Mutations in a minibinder designed against antitoxin HigA-1

The target was antitoxin HigA-1 from Corynebacterium.

Target sequence: MSNSLTTTDTNNHADTEITPAPHPGEILALEFLEPMNLTQYRLAQDIGVAESQISKLIHGKISLTAPLAVRLAAYFGNSAEFWSGIQQSYDLFHARLTIDVSNIPTRKIA

Starting binder sequence: VDYKDLSPEEFARRRARLREVISQQPDPEGILKFIDEAWEAKEEIYAEPGVSEAEAERRMDEWWRSR

The predicted pose of the binder on its target:
């Protein structure tokens, strides 16, 4: 069993260097909402989205979309690229685990 | 994952991992400082004996507004 949040155990013997990319909902919940004592309801109201959307994001059931990244950035005073970057890292981590590229040839363009 | 169910060691490890990810994003220093200050404020407010949840929430909101 892996110590990762969402991946299978690939890193508990010789490959501990594999570090799962966290879902952005976990960062929102643990590093923003929890320390600020901010409820999902209050956040959803303040940024103008359904509370269910915030709940699904925090539980990793939906992706953090660009529109939502813009709203969160405006609210917390950071950049949309902060939020979208976290989502991109999560997506790429999981795509690399599931996509078999061994038969895809490389064609250099330059 | 429900973070309230984590052992103190698991929680610290999880937070360290998340902070590493945050540090890799654009302009991380201001947000990391703000997060640390928010955790410190919360710990101070909730350490006072007899503080109700409603009063703690009011004080956190006041802290946030004063920034």
């Amino acid at each position: 069993m892996s110590n990762s949040l969402t991946t299978t155990d690939t890193n508990n013997h010789a490959d501990t260097e594999i570090t799962p990319a966290p879902h952005p909902g976990e960062i929102l919940a643990l590093e923003f909402l929890e320390p600020m004592n901010l409820t999902q309801y209050r956040l959803a109201q303040d940024i103008g989205v359904a509370e269910s959307q915030i709940s699904k994001l925090i539980h990793g059931k939906i992706s953090l979309t660009a529109p939502l990244a813009v709203r969160l950035a405006a609210y917390f005073g950071n950049s949309a690229e902060f939020w979208s970057g976290i989502q991109q890292s999560y997506d790429l981590f999981h795509a690399r685990l599931t996509i078999d590229v061994s038969n895809i040839p490389t064609r250099k363009i330059a | 994952v429900d973070y309230k169910d984590l052992s103190p060691e698991e929680f610290a490890r999880r937070r360290a991992r998340l902070r590493e990810v945050i540090s890799q994003q654009p302009d991380p220093e201001g947000i990391l400082k703000f997060i640390d200050e928010a955790w410190e404020a919360k710990e101070e407010i909730y350490a006072e004996p007899g503080v109700s949840e409603a009063e703690a929430e009011r004080r956190m909101d006041e802290w946030w507004r004063s920034r």

Nothing was measured in a laboratory: every structure and every effect described here was a computer prediction.

Step 1. The mutation I35Y replaced an isoleucine in the binder's second helix that lay against Glu31 and Phe32 of the target. According to the model, it likely diminished binding severely, and the starting design remained the incumbent. The variant had no reliable bound arrangement, so its contacts could not be read. A tyrosine ring may have been too bulky for a site that suited a compact, branched side chain.

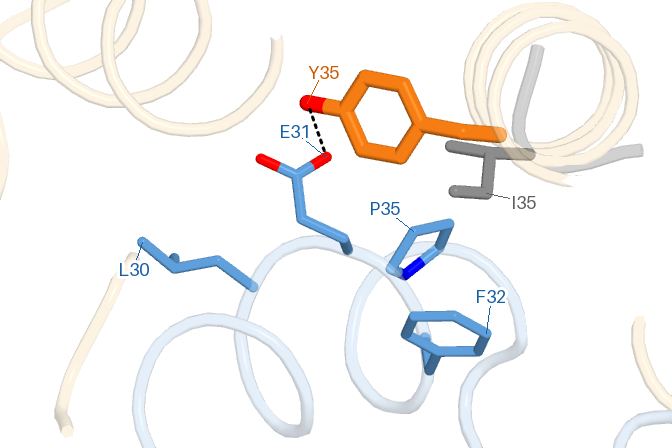
I35Y beside target Leu30, Glu31, Phe32 and Pro35, with the old side chain gray, the new one orange and the target's residues blue. Only one of the repeated predictions is pictured each time, with dashes for its possible hydrogen bonds; the discussion ignores those that don't recur across predictions.

Step 2. E53A shortened a glutamate in the binder's third helix that had no lasting contact with the target. The variant's predicted affinity came out about even with the incumbent's, and the mutation was not kept. Ala53 made no lasting contact either, which suggested that this position contributed little to the interface.

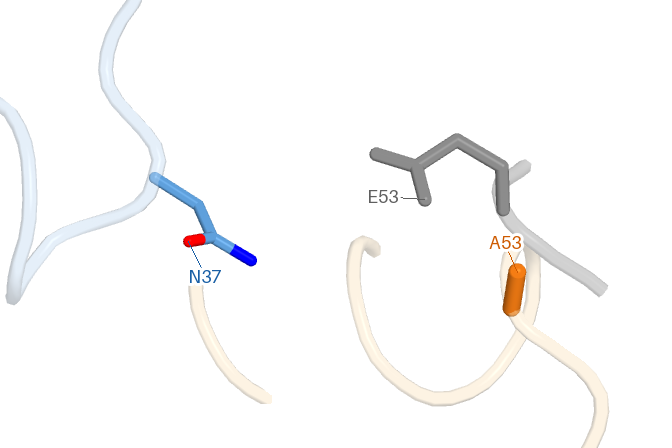
E53A, shown with target Asn37.

Step 3. F11R exchanged a phenylalanine in the binder's first helix, resting on target Leu30, for arginine. Predicted binding moved upward, and the variant became the incumbent. Arg11 formed a salt bridge with target Glu34, while the binder's Lys42 lost its bridge to that residue and Arg15 lost one to target Glu31. The binder's Tyr3 also reached target Ala29 and Ile58. A positive charge plausibly suited this acidic stretch, though with so much rearranging, the new bridge may not have been the whole cause.

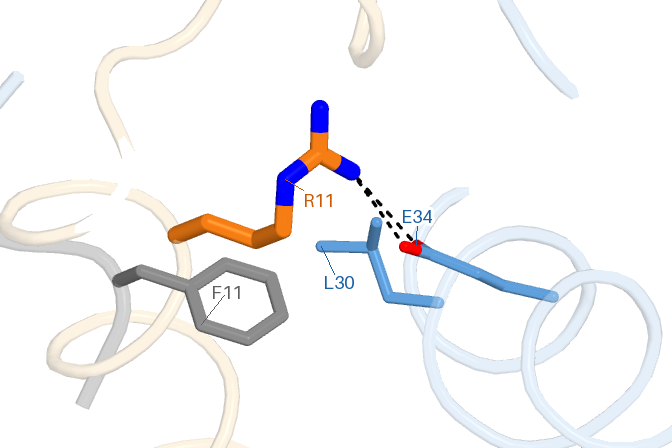
F11R, shown with target Leu30 and Glu34.

Step 4. Q25N removed one methylene from a glutamine in the loop after the binder's first helix, where it touched target Phe82 and Ile86. Modelled affinity decreased sharply relative to the incumbent, which stayed in place. Asn25 retained Phe82 but no longer reached Ile86. In this setting the shorter side chain apparently covered too little of that hydrophobic patch, despite carrying the same amide.

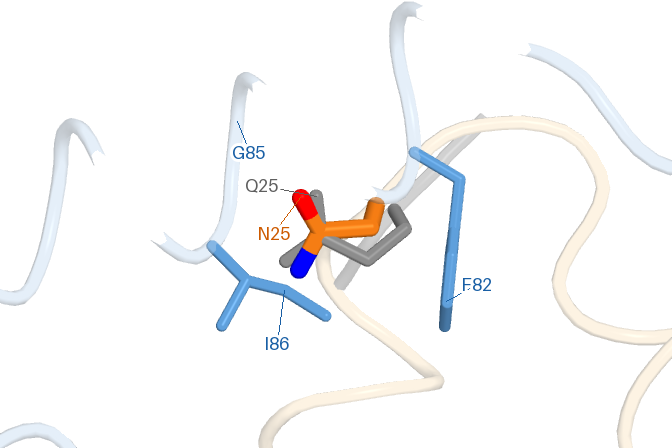
Q25N, shown with target Phe82, Gly85 and Ile86.

Step 5. Y3F and V21T were made together. The binder's Tyr3, in the opening loop, lay against target Glu26, Ala29, Leu30 and Ile58 and hydrogen-bonded to the Ile58 backbone; its Val21, in the first helix, touched target Pro22 and Ile27. The model indicated that the pair likely weakened binding, and it was dropped. Phe3 preserved the packing but had no hydroxyl for the hydrogen bond. Thr21 brought a hydroxyl into nonpolar surroundings and traded Ile27 for target Ile86. Either change could have been responsible.

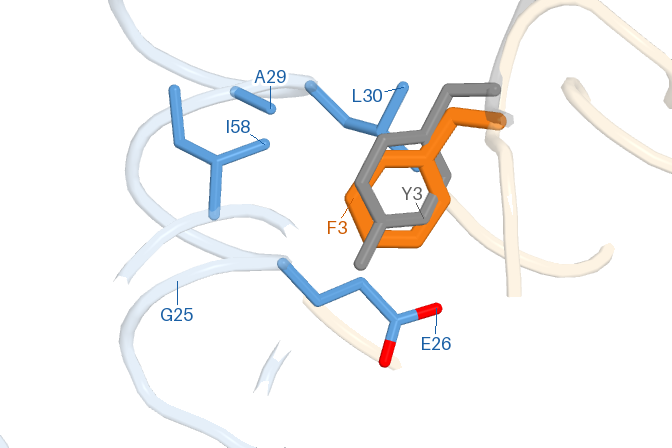
Y3F, shown with target Glu26, Ala29, Leu30 and Ile58.

Step 6. R14I and R17L made two positions in the binder's first helix hydrophobic. Arg14 had formed a salt bridge with target Glu26 and touched Leu30, whereas Arg17 only grazed target Thr19. In predicted affinity the variant came out far behind the incumbent and was discarded. Ile14 instead met Leu5, near the target's amino terminus, and Leu17 found no stable partner. Losing the bridge to Glu26 seemed the likeliest cause, although neither mutation was tried alone.

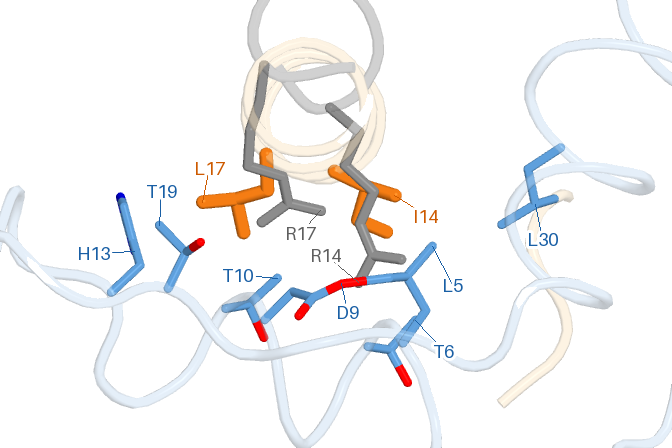
R14I and R17L, shown with target Leu5, Thr19 and Leu30.

Step 7. E10A altered a first-helix residue with no persistent target contact, and D61E lengthened a third-helix aspartate that formed a salt bridge with target Arg42. Computed binding moved in neither direction, so the incumbent stood. Ala10 remained out of contact and Glu61 preserved the bridge, suggesting that either length of acidic side chain could reach the arginine.

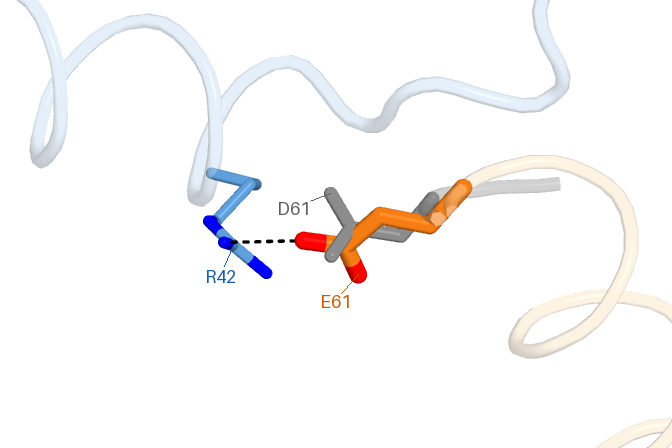
D61E, shown with target Arg42.

Step 8. A38Y and K42Q both fell in the binder's second helix. Ala38 sat against target Pro35, while Lys42 hydrogen-bonded to the backbone of target Glu34 and touched Pro35 and Asn37. Predicted affinity fell far below the incumbent's, and neither mutation was kept. Tyr38 packed against target Met36 and hydrogen-bonded to its backbone, but Gln42 merely brushed the target, and the binder's Met60 lost Met36 and Asn37. The large ring may have pushed the surfaces out of register, though the missing lysine hydrogen bond could also have mattered.

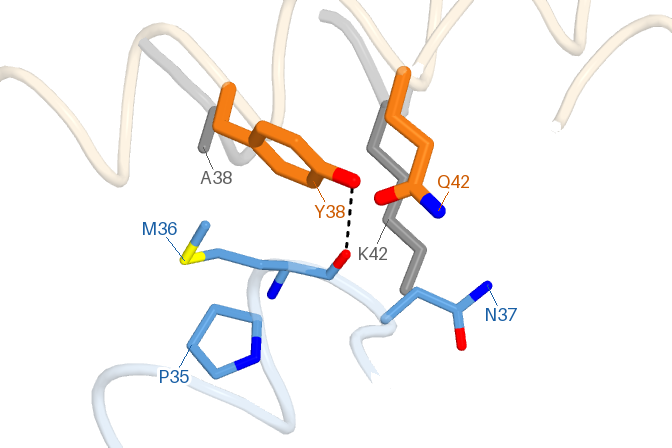
A38Y and K42Q near target Pro35, Met36 and Asn37, with the old binder laid onto the new pose.

Step 9. Q25N was combined with D61E, changing the binder's glutamine on target Phe82 and Ile86 and its aspartate paired with target Arg42. By the model's account, the combination likely diminished binding greatly, and it was set aside. Glu61 held the salt bridge, while Asn25 again touched only Phe82. Since Q25N alone had produced a large predicted drop in this same incumbent, it was probably the main cause.

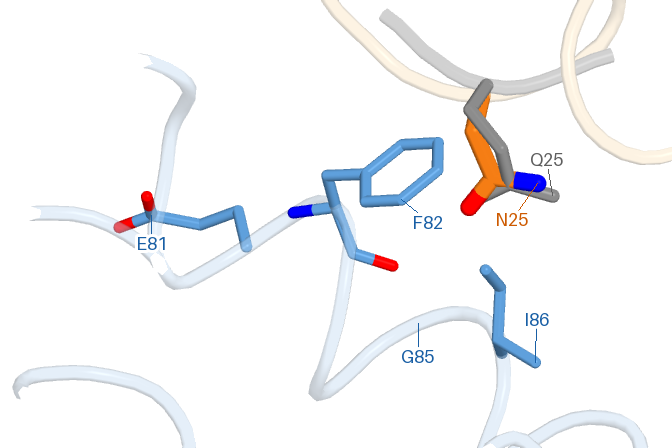
Q25N, shown with target Glu81, Phe82, Gly85 and Ile86.

Step 10. I31F enlarged a residue in the binder's second helix that nestled against target Asn78 and Phe82. The variant's modelled affinity came out behind, leaving the incumbent unchanged. Phe31 gave up both partners and lay against target Phe32 instead. The flat ring probably fitted this space less well than the branched isoleucine, even with aromatic neighbours available.

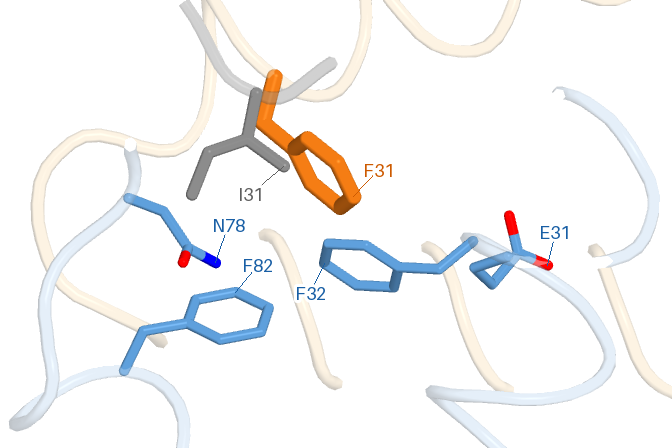
I31F, shown with target Glu31, Phe32, Asn78 and Phe82.

Step 11. L18E and R65Y were introduced together. The binder's Leu18, in the first helix, was surrounded by target Pro22, Glu26, Ile27, Leu30 and Glu31, and its Arg65, in the third helix, lay close to the like-charged target Arg42. The direction of predicted binding was upward, and both mutations entered the incumbent. Tyr65 only skimmed Arg42 but removed the repulsion. Glu18 kept all the leucine's neighbours while placing a negative charge beside Glu26 and Glu31, which would normally be unfavorable. Relief at position 65 was the easier chemical explanation, but the two effects were not separated.

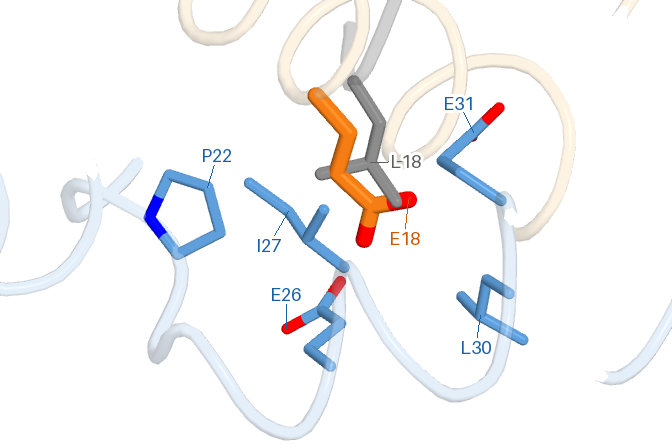
L18E, shown with target Pro22, Glu26, Ile27, Leu30 and Glu31.

Step 12. E18L restored leucine where the binder's Glu18 sat between target Glu26 and Glu31, and Q25N shortened the glutamine now touching target Phe82, Gly85 and Ile86. Computed affinity decreased steeply against the incumbent, and the pair was rejected. Leu18 made the same packing contacts without the charge conflict, but Asn25 held only Phe82. Nearby, the binder's Val21 lost target Ile27 and its Pro26 lost target Glu81. The result resembled the earlier Q25N steps and so revealed little about position 18.

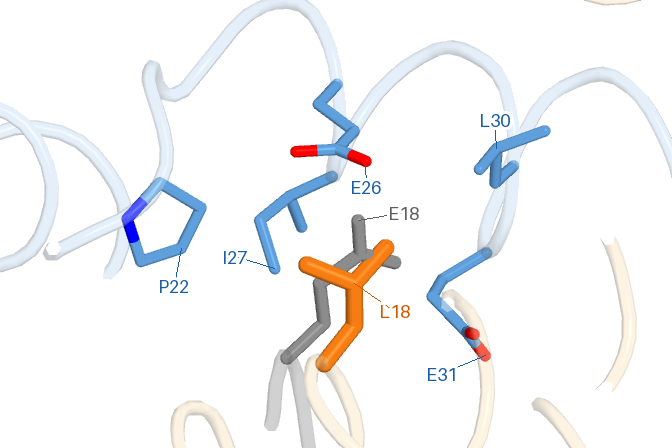
E18L, shown with target Pro22, Glu26, Ile27, Leu30 and Glu31.

Step 13. R15E reversed the charge of a first-helix arginine that touched target Glu31 and formed a salt bridge with Glu34, while Q25I replaced the glutamine on target Phe82, Gly85 and Ile86. The model suggested that binding was likely much weaker, so the incumbent was retained. Ile25 kept the glutamine's partners, whereas Glu15 lost the bridge and sat near the like-charged Glu31. The charge reversal was the stronger suspect, though a cost from the branched isoleucine could not be excluded.

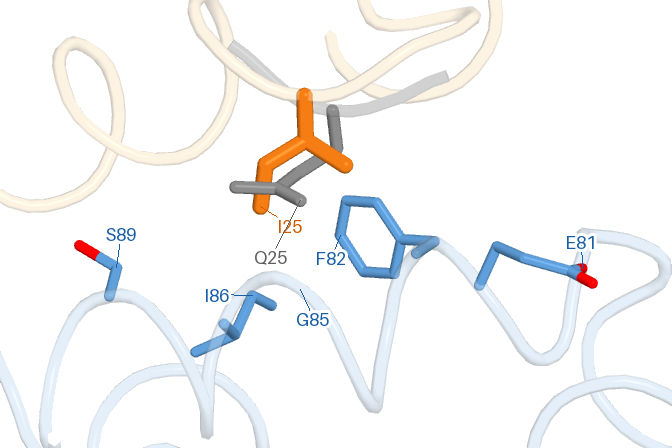
Q25I, shown with target Glu81, Phe82, Gly85, Ile86 and Ser89.

Step 14. R11Y and R13L removed two arginines from the binder's first helix. Arg11 had been paired with target Glu34, and Arg13 had no regular target contact. Set against the incumbent, predicted affinity came out roughly even, and the pair was not adopted. Tyr11 leaned on target Leu30, and Leu13 stayed clear of the target. Packing at position 11 apparently could stand in for the salt bridge in this background.

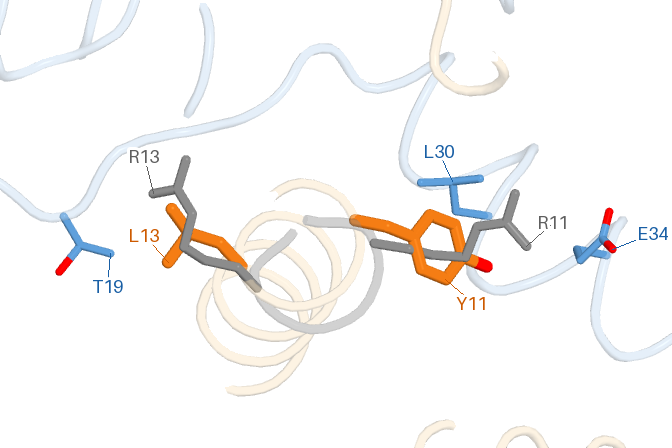
R11Y and R13L, shown with target Thr19, Leu30 and Glu34.

Step 15. R11L replaced the same arginine bridging to target Glu34, and P28G changed a proline in the binder's second helix that had no consistent target contact. Modelled binding went upward, and this variant took over as the incumbent. Leu11 packed against target Leu30, and Gly28 remained out of contact. The binder's Arg15 gained a hydrogen bond to the Leu30 backbone, and its Pro26 reached target Phe82. Leucine may have fitted Leu30 better than the aromatic rings had, or glycine may have let the neighbouring loop settle; the credit could not be divided.

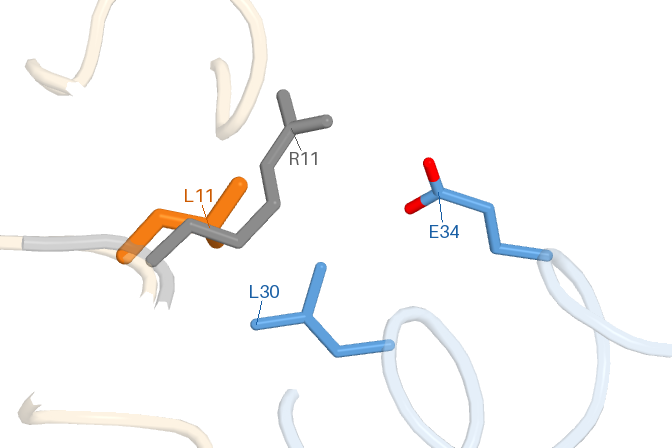
R11L, shown with target Leu30 and Glu34.

Step 16. Q25R lengthened the binder's side chain on target Phe82, Gly85 and Ile86, and F34I replaced a second-helix ring resting on target Met36. Predicted affinity about matched that of the incumbent, which was kept. Arg25 still touched Phe82 and hydrogen-bonded to the backbone of target Glu81, while Ile34 had no durable contact. The new hydrogen bond may have offset the lost packing, and the result showed that position 25 did not always need to reach Ile86.

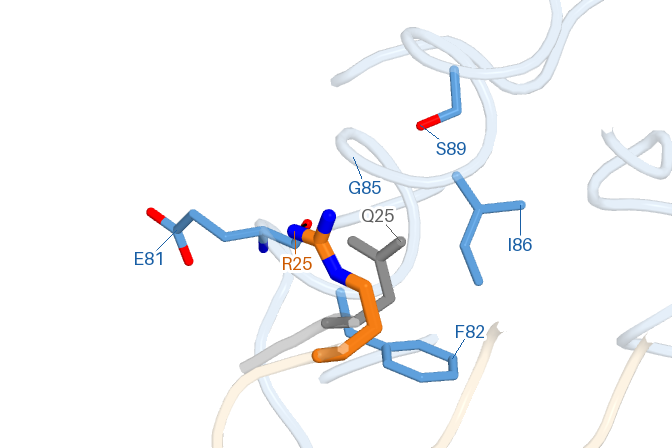
Q25R, shown with target Glu81, Phe82, Gly85, Ile86 and Ser89.

Step 17. Y46F removed the hydroxyl from a second-helix tyrosine that hydrogen-bonded to target Asn37, and E57K reversed a third-helix charge in slight contact with target Asn37 and Thr39. From what the model showed, the pair likely enhanced binding, and both mutations were carried forward. Phe46 packed against Asn37, and Lys57 just brushed it. The binder's Lys42 gained contact with Asn37 and its Trp64 with target Leu38, while its Asp61 lost the bridge to target Arg42. Closer packing around this target loop may have helped, but the contacts did not clearly explain the gain.

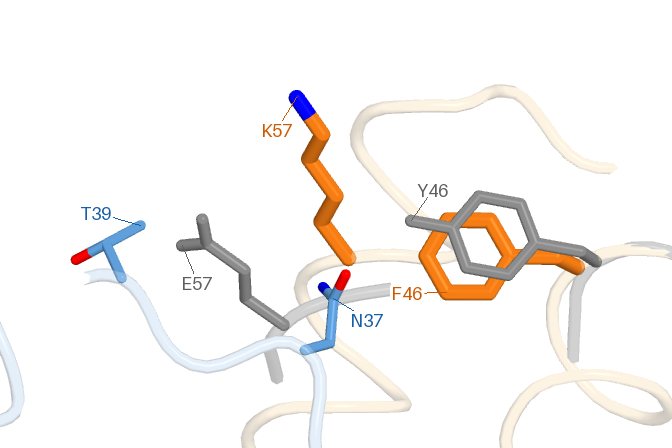
Y46F and E57K, shown with target Asn37 and Thr39.

Step 18. E18L and Q25N were applied to this newer incumbent, in which Glu18 still lay by target Glu26 and Glu31, and Gln25 on target Phe82, Gly85 and Ile86. The variant's computed affinity came out about even, and it was not adopted. Leu18 kept the same neighbours and Asn25 again touched only Phe82, but the binder's Asp27 now hydrogen-bonded to the side chain and backbone of target Ser79. Those bonds, perhaps permitted by the adjacent Gly28, may have compensated. The predicted cost seen in step 12 evidently depended on the rest of the binder.

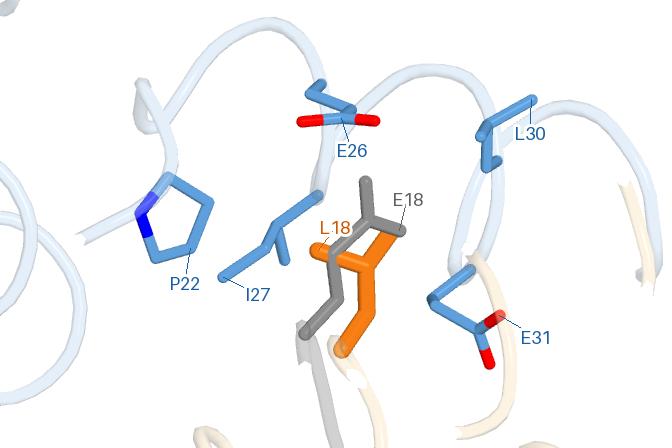
E18L, shown with target Pro22, Glu26, Ile27, Leu30 and Glu31.

The best design overall was the incumbent from step 17, carrying F11L, L18E, P28G, Y46F, E57K and R65Y relative to the start. It was predicted to bind far better than the starting design, and its interface was modelled with confidence.

Final binder sequence: VDYKDLSPEELARRRAREREVISQQPDGEGILKFIDEAWEAKEEIFAEPGVSEAEAKRRMDEWWYSR

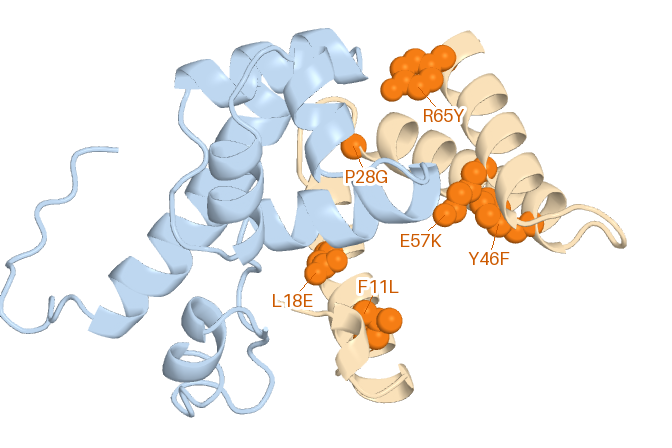
The whole final complex, with the target pale blue, the binder pale orange and the side chains that differ from the start as orange spheres.

Along the target's acidic stretch from Glu26 to Glu34, the predictions favored nonpolar packing flanked by positive charge. The binder's Tyr3, Leu11 and Val21 covered target Leu30, Pro22 and Ile27, while Arg14 and Arg15 paired with target Glu26 and Glu31. Position 11 accepted either packing or a salt bridge. Glu18 was tolerated but never shown to help by itself. Variants that lost Arg14 or Arg15, or added a hydroxyl at 21 while removing the one at 3, fared worse, though always as double mutants.

Around target Phe32 and Phe82, the predictions favored branched aliphatic side chains at binder positions 31 and 35, where aromatic rings were best avoided. Glutamine was the most dependable residue at 25; asparagine was costly in every background but the last.

From target Pro35 to Arg42, the favored arrangement had a small residue at binder position 38, lysine at 42 and phenylalanine at 46, with Trp64 packed against target Met36, Leu38, Tyr75 and Phe76. Facing target Arg42, the preferred designs had tyrosine rather than arginine at 65, and in the final model it hydrogen-bonded to target Arg42 and Asp46.